The target is leptin from the harbor seal, Phoca vitulina.

Target sequence: VPIQRVQDDTKTLIKTIITRINDISPPQGVCSRPRVAGLDFIPRVQSVRTLSGMDQILATYQQILTSLQSRSVVQIANDLANLRALLRLLASAKSCPVPRARGSDTIKGLGNVLRASVHSAEVVALSRLKAALQDMLRQLDRNPGC

Starting minibinder: SYTAEELKEYVVSLFRKFSKENGVSSKDQEEFYSIIDSMVDRFLNTGAISLEELFEQMLTKLLYFEVRIVKAQQ

Backbone model:
Amino acid sequence: VPIQRVQDDTKTLIKTIITRINDISPPQGVCSRPRVAGLDFIPRVQSVRTLSGMDQILATYQQILTSLQSRSVVQIANDLANLRALLRLLASAKSCPVPRARGSDTIKGLGNVLRASVHSAEVVALSRLKAALQDMLRQLDRNPGC
Amino acid sequence: SYTAEELKEYVVSLFRKFSKENGVSSKDQEEFYSIIDSMVDRFLNTGAISLEELFEQMLTKLLYFEVRIVKAQQ
Repeated sequence: VPIQRVQDDTKTLIKTIITRINDISPPQGVCSRPRVAGLDFIPRVQSVRTLSGMDQILATYQQILTSLQSRSVVQIANDLANLRALLRLLASAKSCPVPRARGSDTIKGLGNVLRASVHSAEVVALSRLKAALQDMLRQLDRNPGC
Repeated sequence: SYTAEELKEYVVSLFRKFSKENGVSSKDQEEFYSIIDSMVDRFLNTGAISLEELFEQMLTKLLYFEVRIVKAQQ
């Protein structure tokens, strides 16, 4: 499979996800990283230079969004699964080891905590996910490692 | 390109949705709306914090009410 086609499809999906985030969480332009005490378990994104690091971040957000039990983010959670599949194809095209999800390090009882705070947590999670996706777009142009 | 009033309307809409889903009392609803109104009024009158900081404070208050109400029902 041509690596350039997979990379182009990956970037296109990322842009699509960002658009969907903007559509369901309109105040994205006010604060790119809202700081809300009590939601520090939702990761703040640092720049990630490897495909495996990108996959780990997406796995964490996939778990967070699924735990929110919110109909508005179901499509985004599905999109993250598809994005992770494209990253695995990119990794394979670069002869990288197959990435393995390590979601076992997420916060225990995450679903119970998030049920109490679903609306505030959704806004913060989507804002931080958007920032991570924007960084991944930039890093994909810079030939990320494994 | 959001005003403080637009952010207030957004945060209030989130709490109205939460209130419908969880059967929140009129007293708790009125308390929340009063606090949010006061935050926006203070922001407009003083300019002591940025619009971003106002939004963060409103989301923090939303989280506080969501957690308090769910715990009180359990």

All structures and effects on binding here are computational predictions, not measurements.

Looking at L to K at position 51 and E to D at position 56, the predicted verdict is neutral, so the starting design remains the incumbent, the best so far. The shorter D56 preserves the contacts with leptin's P34 and R35, including a hydrogen bond to the R35 backbone. The binder's K51 reaches leptin's V30, where L51 had no steady partner, without a net benefit.

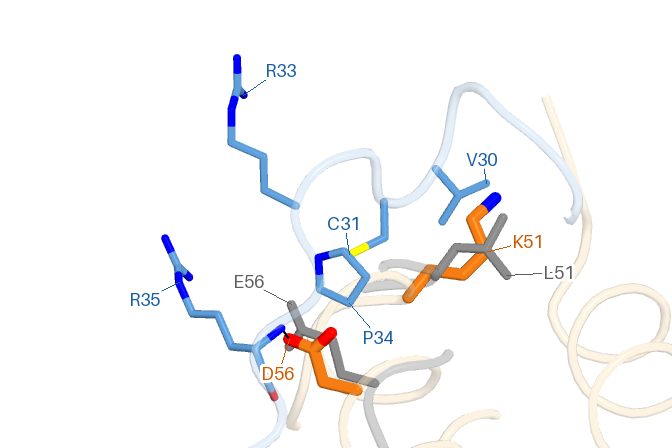
E to D at position 56 and L to K at position 51, with old side chains gray, new ones orange, and leptin's V30, C31, R33, P34 and R35 blue. Dashes in these pictures mark polar contacts in a single prediction; the text goes by what most predictions agree on, which may be fewer bonds.

With L to H at position 62 and E to N at position 66, predicted binding comes out far weaker than for the incumbent. The binder's L62 rests against leptin's S120, while E66 hydrogen-bonds to that serine and to leptin's H119 backbone. A shorter, uncharged N may fail to replace those bonds, but the mutant cannot be placed reliably on the target.

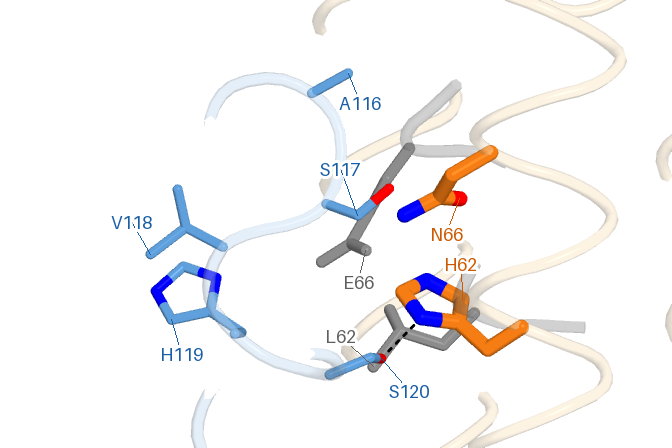
E to N at position 66 and L to H at position 62, beside leptin's A116 through S120.

Once L to V at position 59 and E to I at position 66 are considered, binding is expected to fall far below the incumbent's. The binder's L59 normally meets leptin's V36 and V123. The new pose is uncertain, but V offers less hydrophobic bulk and the side chain of I cannot hydrogen-bond, so either could contribute.

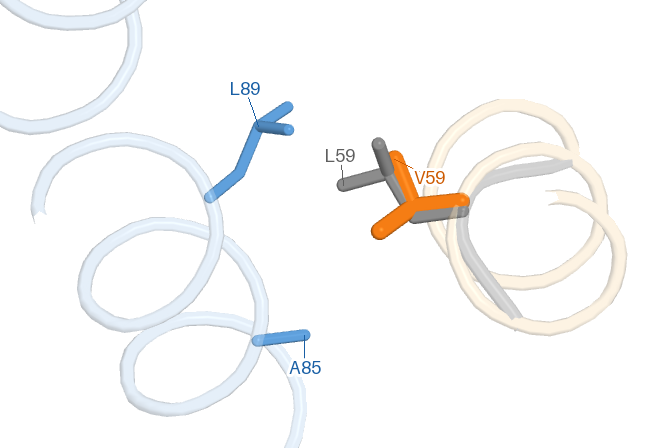
L to V at position 59 near leptin's A85 and L89, with the old binder overlaid on the new pose.

A quick pass on Y to E at position 64 predicts no real change in binding, and the incumbent stays. Neither side chain touches leptin steadily, which probably explains why a new charge is tolerated.

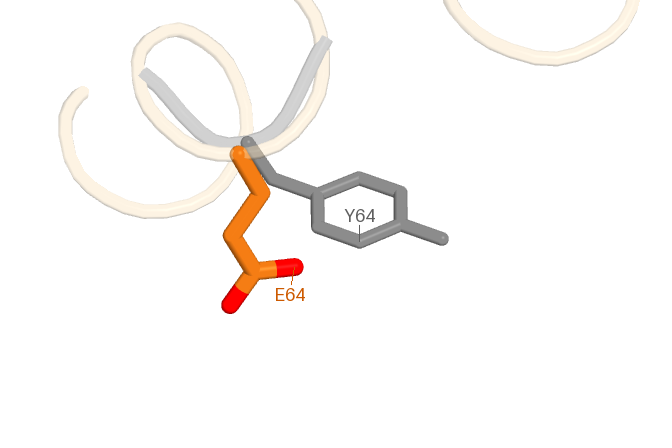
Y to E at position 64, with no leptin residue close enough to draw.

With L to W at position 59 and E to H at position 66, the modelled complex seems far more loosely bound. No dependable pose emerges. Bulky W may crowd the space by leptin's V36 and V123, though the shared feature of the large losses so far is removal of the binder's E66.

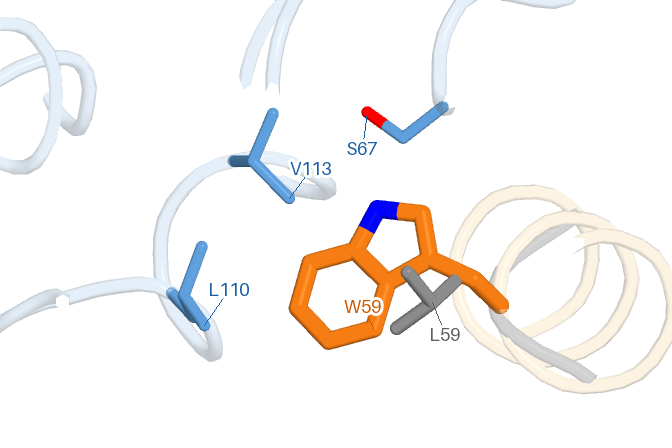
L to W at position 59 near leptin's S67, L110 and V113, with the old binder overlaid on the new pose.

Looking at F to V at position 55 and V to L at position 70, the predicted verdict is strongly favorable, and this mutant becomes the incumbent. Binder position 55 trades leptin's P27 for P34, and L70 only grazes leptin's R115, A116 and V118, whereas V70 sat against A116. The pose also shifts: the binder's L14 meets leptin's H119, while its F18 touches leptin's S117 and its E21 hydrogen-bonds there. This reseating may explain the gain, but neither mutation can take sole credit.

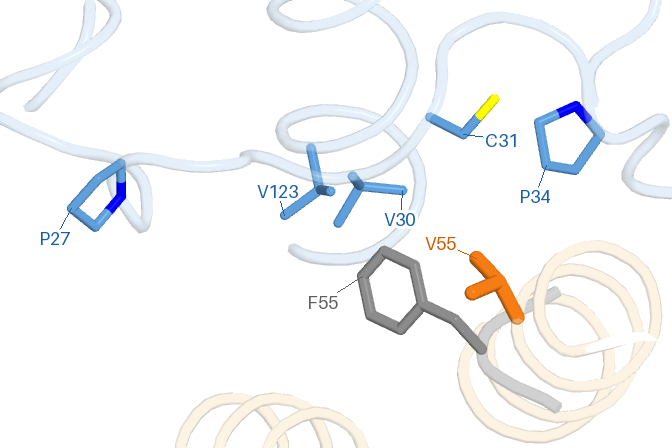
F to V at position 55, among leptin's P27, V30 and P34.

With V to A at position 24 and V to F at position 55, predicted binding comes out about equal to the incumbent's, so neither is kept. The restored F55 leaves leptin's P34 for P27 and V30, and binder position 24 has no steady contact either way. This hints that V55 is not essential to the preceding gain.

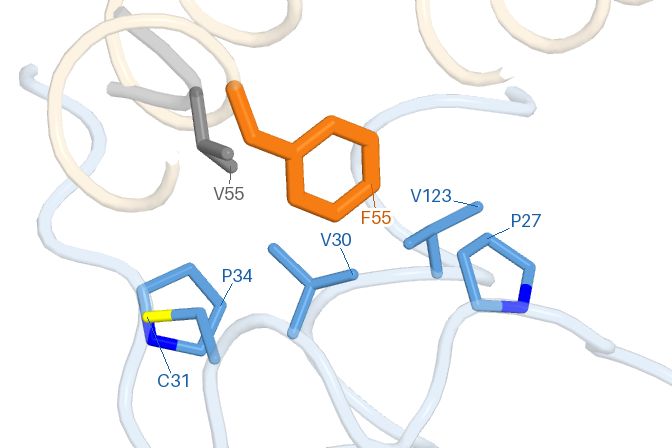
V to F at position 55, among leptin's P27, V30 and P34.

Once N to T at position 22 and E to L at position 66 are considered, binding is expected to decrease sharply. The binder's N22 only brushes leptin's S117, whereas E66 hydrogen-bonds to leptin's backbone at H119 and S120 and to the S120 side chain. A carboxylate suits this cluster of donors and L does not, a likely cause even though the mutant's pose is unreliable.

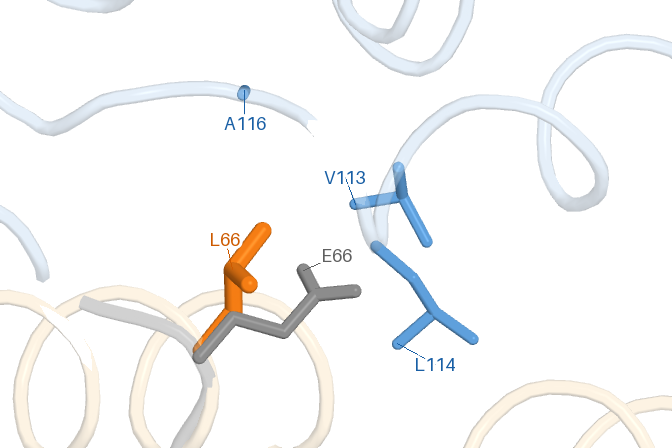
E to L at position 66 near leptin's V113, L114 and A116, with the old binder overlaid on the new pose.

A quick pass on F to Y at position 43 and V to F at position 55 predicts that the pair helps binding, and both carry forward. The F55 ring again exchanges leptin's P34 for P27 and V30, a nonpolar patch where the binder's L7 and Y10 also gain contacts. Binder position 43 has no steady partner before or after. Since restoring F55 was neutral alongside A24, Y43 may help indirectly, but the contacts do not show how.

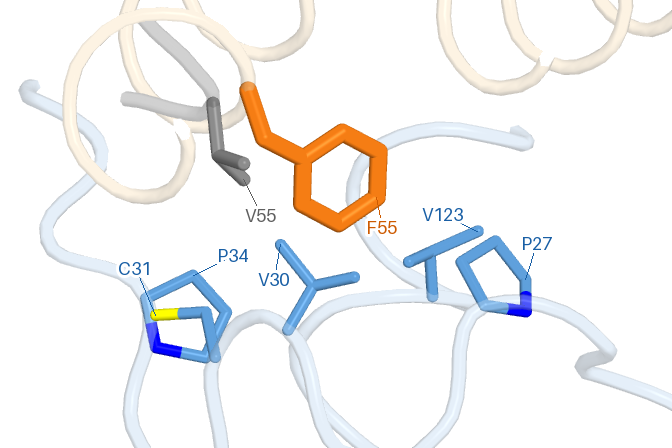
V to F at position 55, with leptin's P27, V30, C31, P34 and V123.

With Q to A at position 57, the modelled complex seems just as tightly bound, and the incumbent stands. Neither residue engages leptin steadily, so the side chain appears dispensable for the interface.

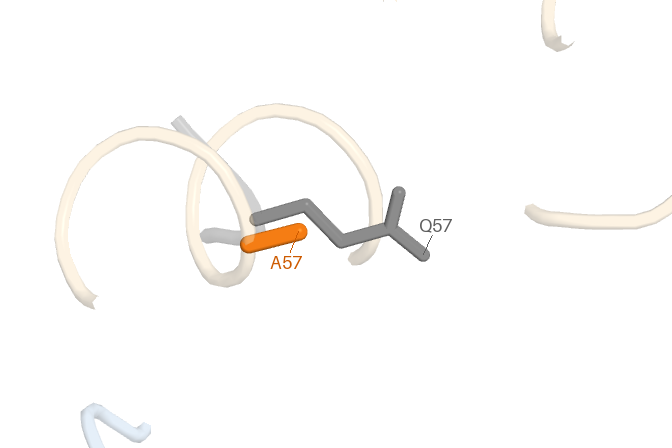
Q to A at position 57, with no leptin residue close enough to draw.

Looking at L to S at position 14 and E to D at position 56, the predicted verdict is strongly unfavorable. In the incumbent, L14 touches leptin's H119 and E56 lies along leptin's C31, P34 and R35; the mutant has no trustworthy pose. D56 was tolerated earlier alongside K51, so suspicion leans toward the small, polar S14, although the two are not separated here.

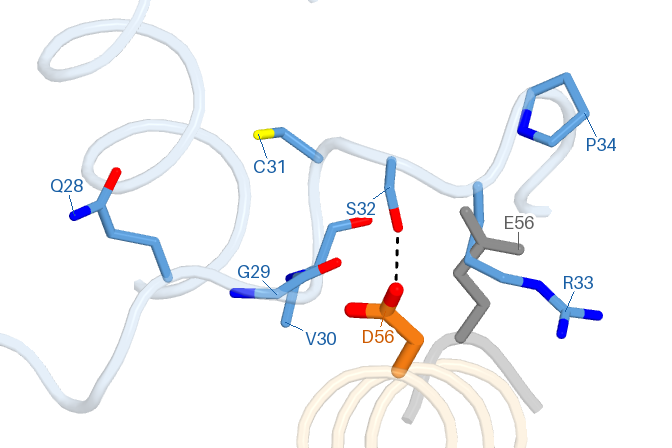
E to D at position 56, beside leptin's Q28 through P34.

With Y to M at position 10, predicted binding comes out far weaker than for the incumbent. The binder's Y10 spans leptin's P26, P27 and V123, and replacing it alone leaves the pose uncertain. Aromatic rings stack well against prolines, and flexible M probably cannot supply the same flat surface.

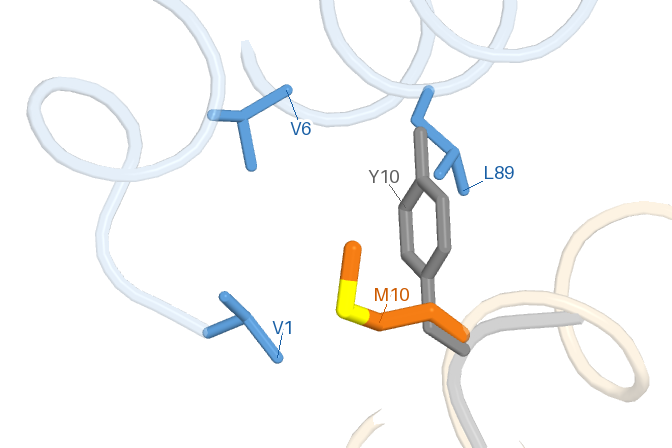
Y to M at position 10 near leptin's V1, V6 and L89, with the old binder overlaid on the new pose.

Once N to H at position 22, L to F at position 63 and L to V at position 70 are considered, binding is expected to increase, and all three enter the incumbent. F63 keeps the contacts of L63 with leptin's V36, G38 and L39 and extends to V113 and S117. The binder's V70 settles against leptin's A116, which L70 only skimmed, while position 22 stays without a steady partner. Better filling of a largely hydrophobic patch by F63 is plausible, but its contribution is not isolated.

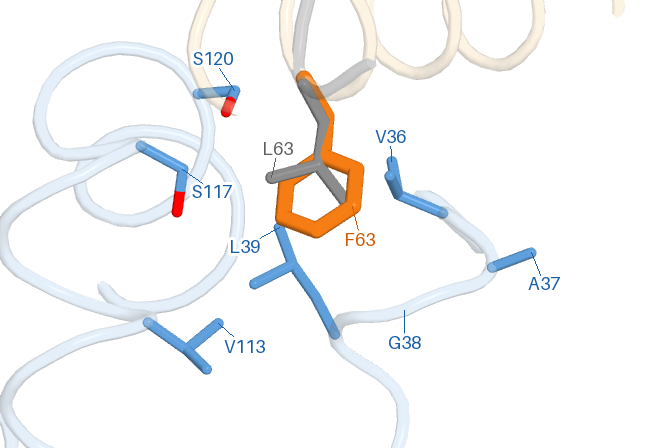
L to F at position 63, among leptin's V36, G38, L39, V113 and S117.

A quick pass on K to E at position 17 and E to W at position 56 predicts that the pair badly hurts binding. E17 nearly loses the contact K17 makes with leptin's H119. W56 spreads over leptin residues including V30, V36 and V124, but gives up R35 and hydrogen-bonds to the C31 backbone instead. The broader footprint apparently fails to repay what is lost.

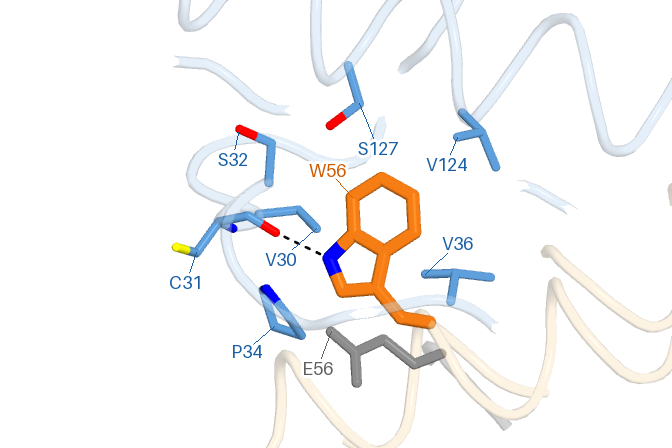
E to W at position 56, among leptin's V30, C31, P34, V36 and V124.

With F to Y at position 55 and E to D at position 56, the modelled complex seems more loosely bound. Y55 adds leptin's V30 and C31 to the existing P27 contact, while D56 loses C31 but keeps the bond to leptin's R35 backbone. The binder's L59 also parts from leptin's P34. A hydroxyl in nonpolar surroundings or the acid's shorter reach could be responsible.

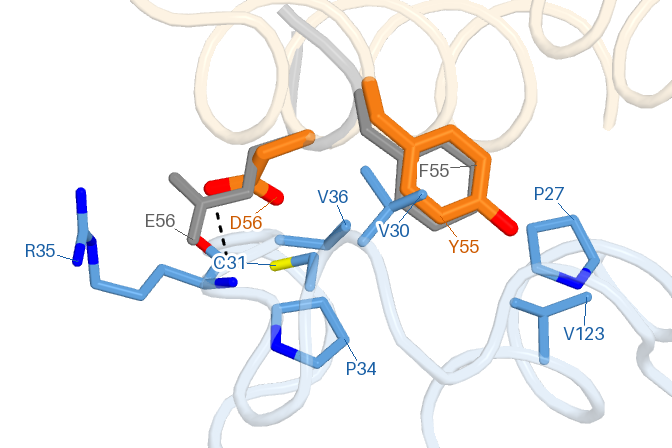
F to Y at position 55 and E to D at position 56, beside leptin's P27, V30, C31, P34 and R35.

Looking at L to K at position 51 alone, the predicted verdict is favorable, and this mutant becomes the incumbent. Here L51 touches leptin's V30, yet K51 has no steady partner. The benefit may be indirect, as the binder's F55 gains leptin's P26 and P34, and its Y2 moves from leptin's P26 to G29. The same mutation was neutral alongside D56 in the starting design, so either that partner or the different background may have masked it.

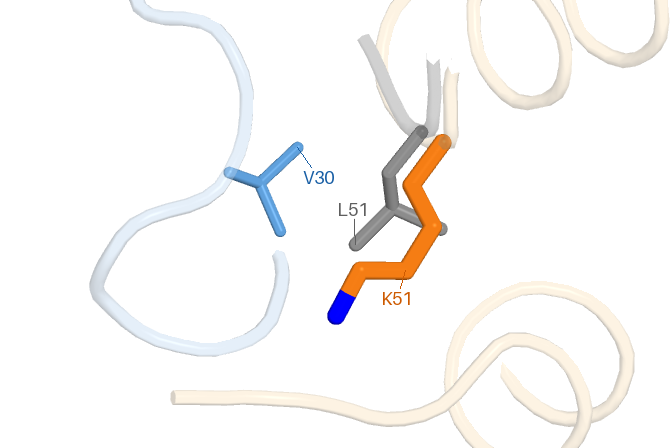
L to K at position 51, beside leptin's V30.

With M to K at position 39 and K to M at position 61, predicted binding comes out about equal to that of the incumbent, which stays. Neither binder position contacts leptin steadily before or after, and the contact changes elsewhere seem to balance out.

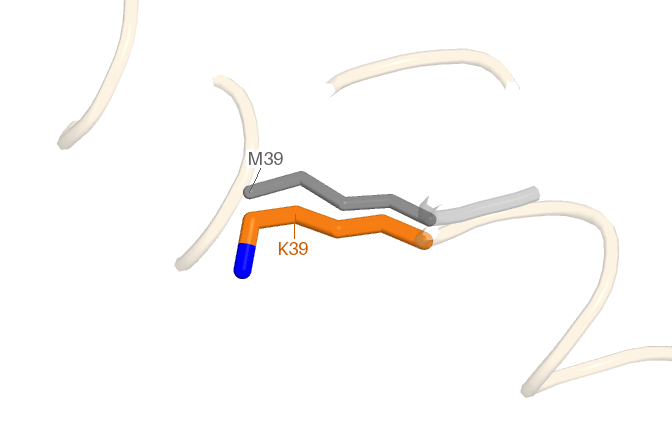
M to K at position 39, with no leptin residue close enough to draw.

The best design overall carries N to H at position 22, F to Y at position 43, L to K at position 51 and L to F at position 63, with positions 55 and 70 back at their original residues. It is predicted to bind far better than the start, through a confidently modelled interface.

Final sequence: SYTAEELKEYVVSLFRKFSKEHGVSSKDQEEFYSIIDSMVDRYLNTGAISKEELFEQMLTKLFYFEVRIVKAQQ

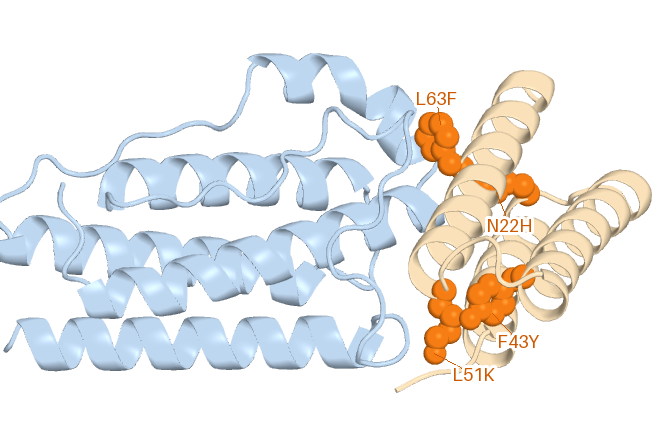
The whole final complex, with leptin pale blue, the binder pale orange and the side chains that differ from the start as orange spheres.

The predictions favor a binder that grips both leptin's loop from S25 to L39 and its stretch from V113 to V123. Toward the loop, they favor aromatic Y10 and F55 against the prolines, medium-sized hydrophobic L59 between leptin's P34 and V123, and a larger F63 bridging both regions. The binder's E56 supplies a hydrogen bond to leptin's R35 backbone. Toward the other stretch, they favor a carboxylate at binder position 66 for leptin's H119 and S120, with the binder's K17, F18 and E21 around that histidine, its L62 against the serine and a compact V70 on leptin's A116. K is preferred to L at binder position 51 in the final background, despite making no steady contact.

The predictions argue against trading the ring of the binder's Y10 for M, and against replacing its E66: every mutant lacking that acid fares far worse, though each has a second mutation. They also disfavor the binder pairs S14 with D56, E17 with W56, and Y55 with D56. The mutations tried at binder positions 39, 57, 61 and 64, which lack steady contact with leptin, make little predicted difference.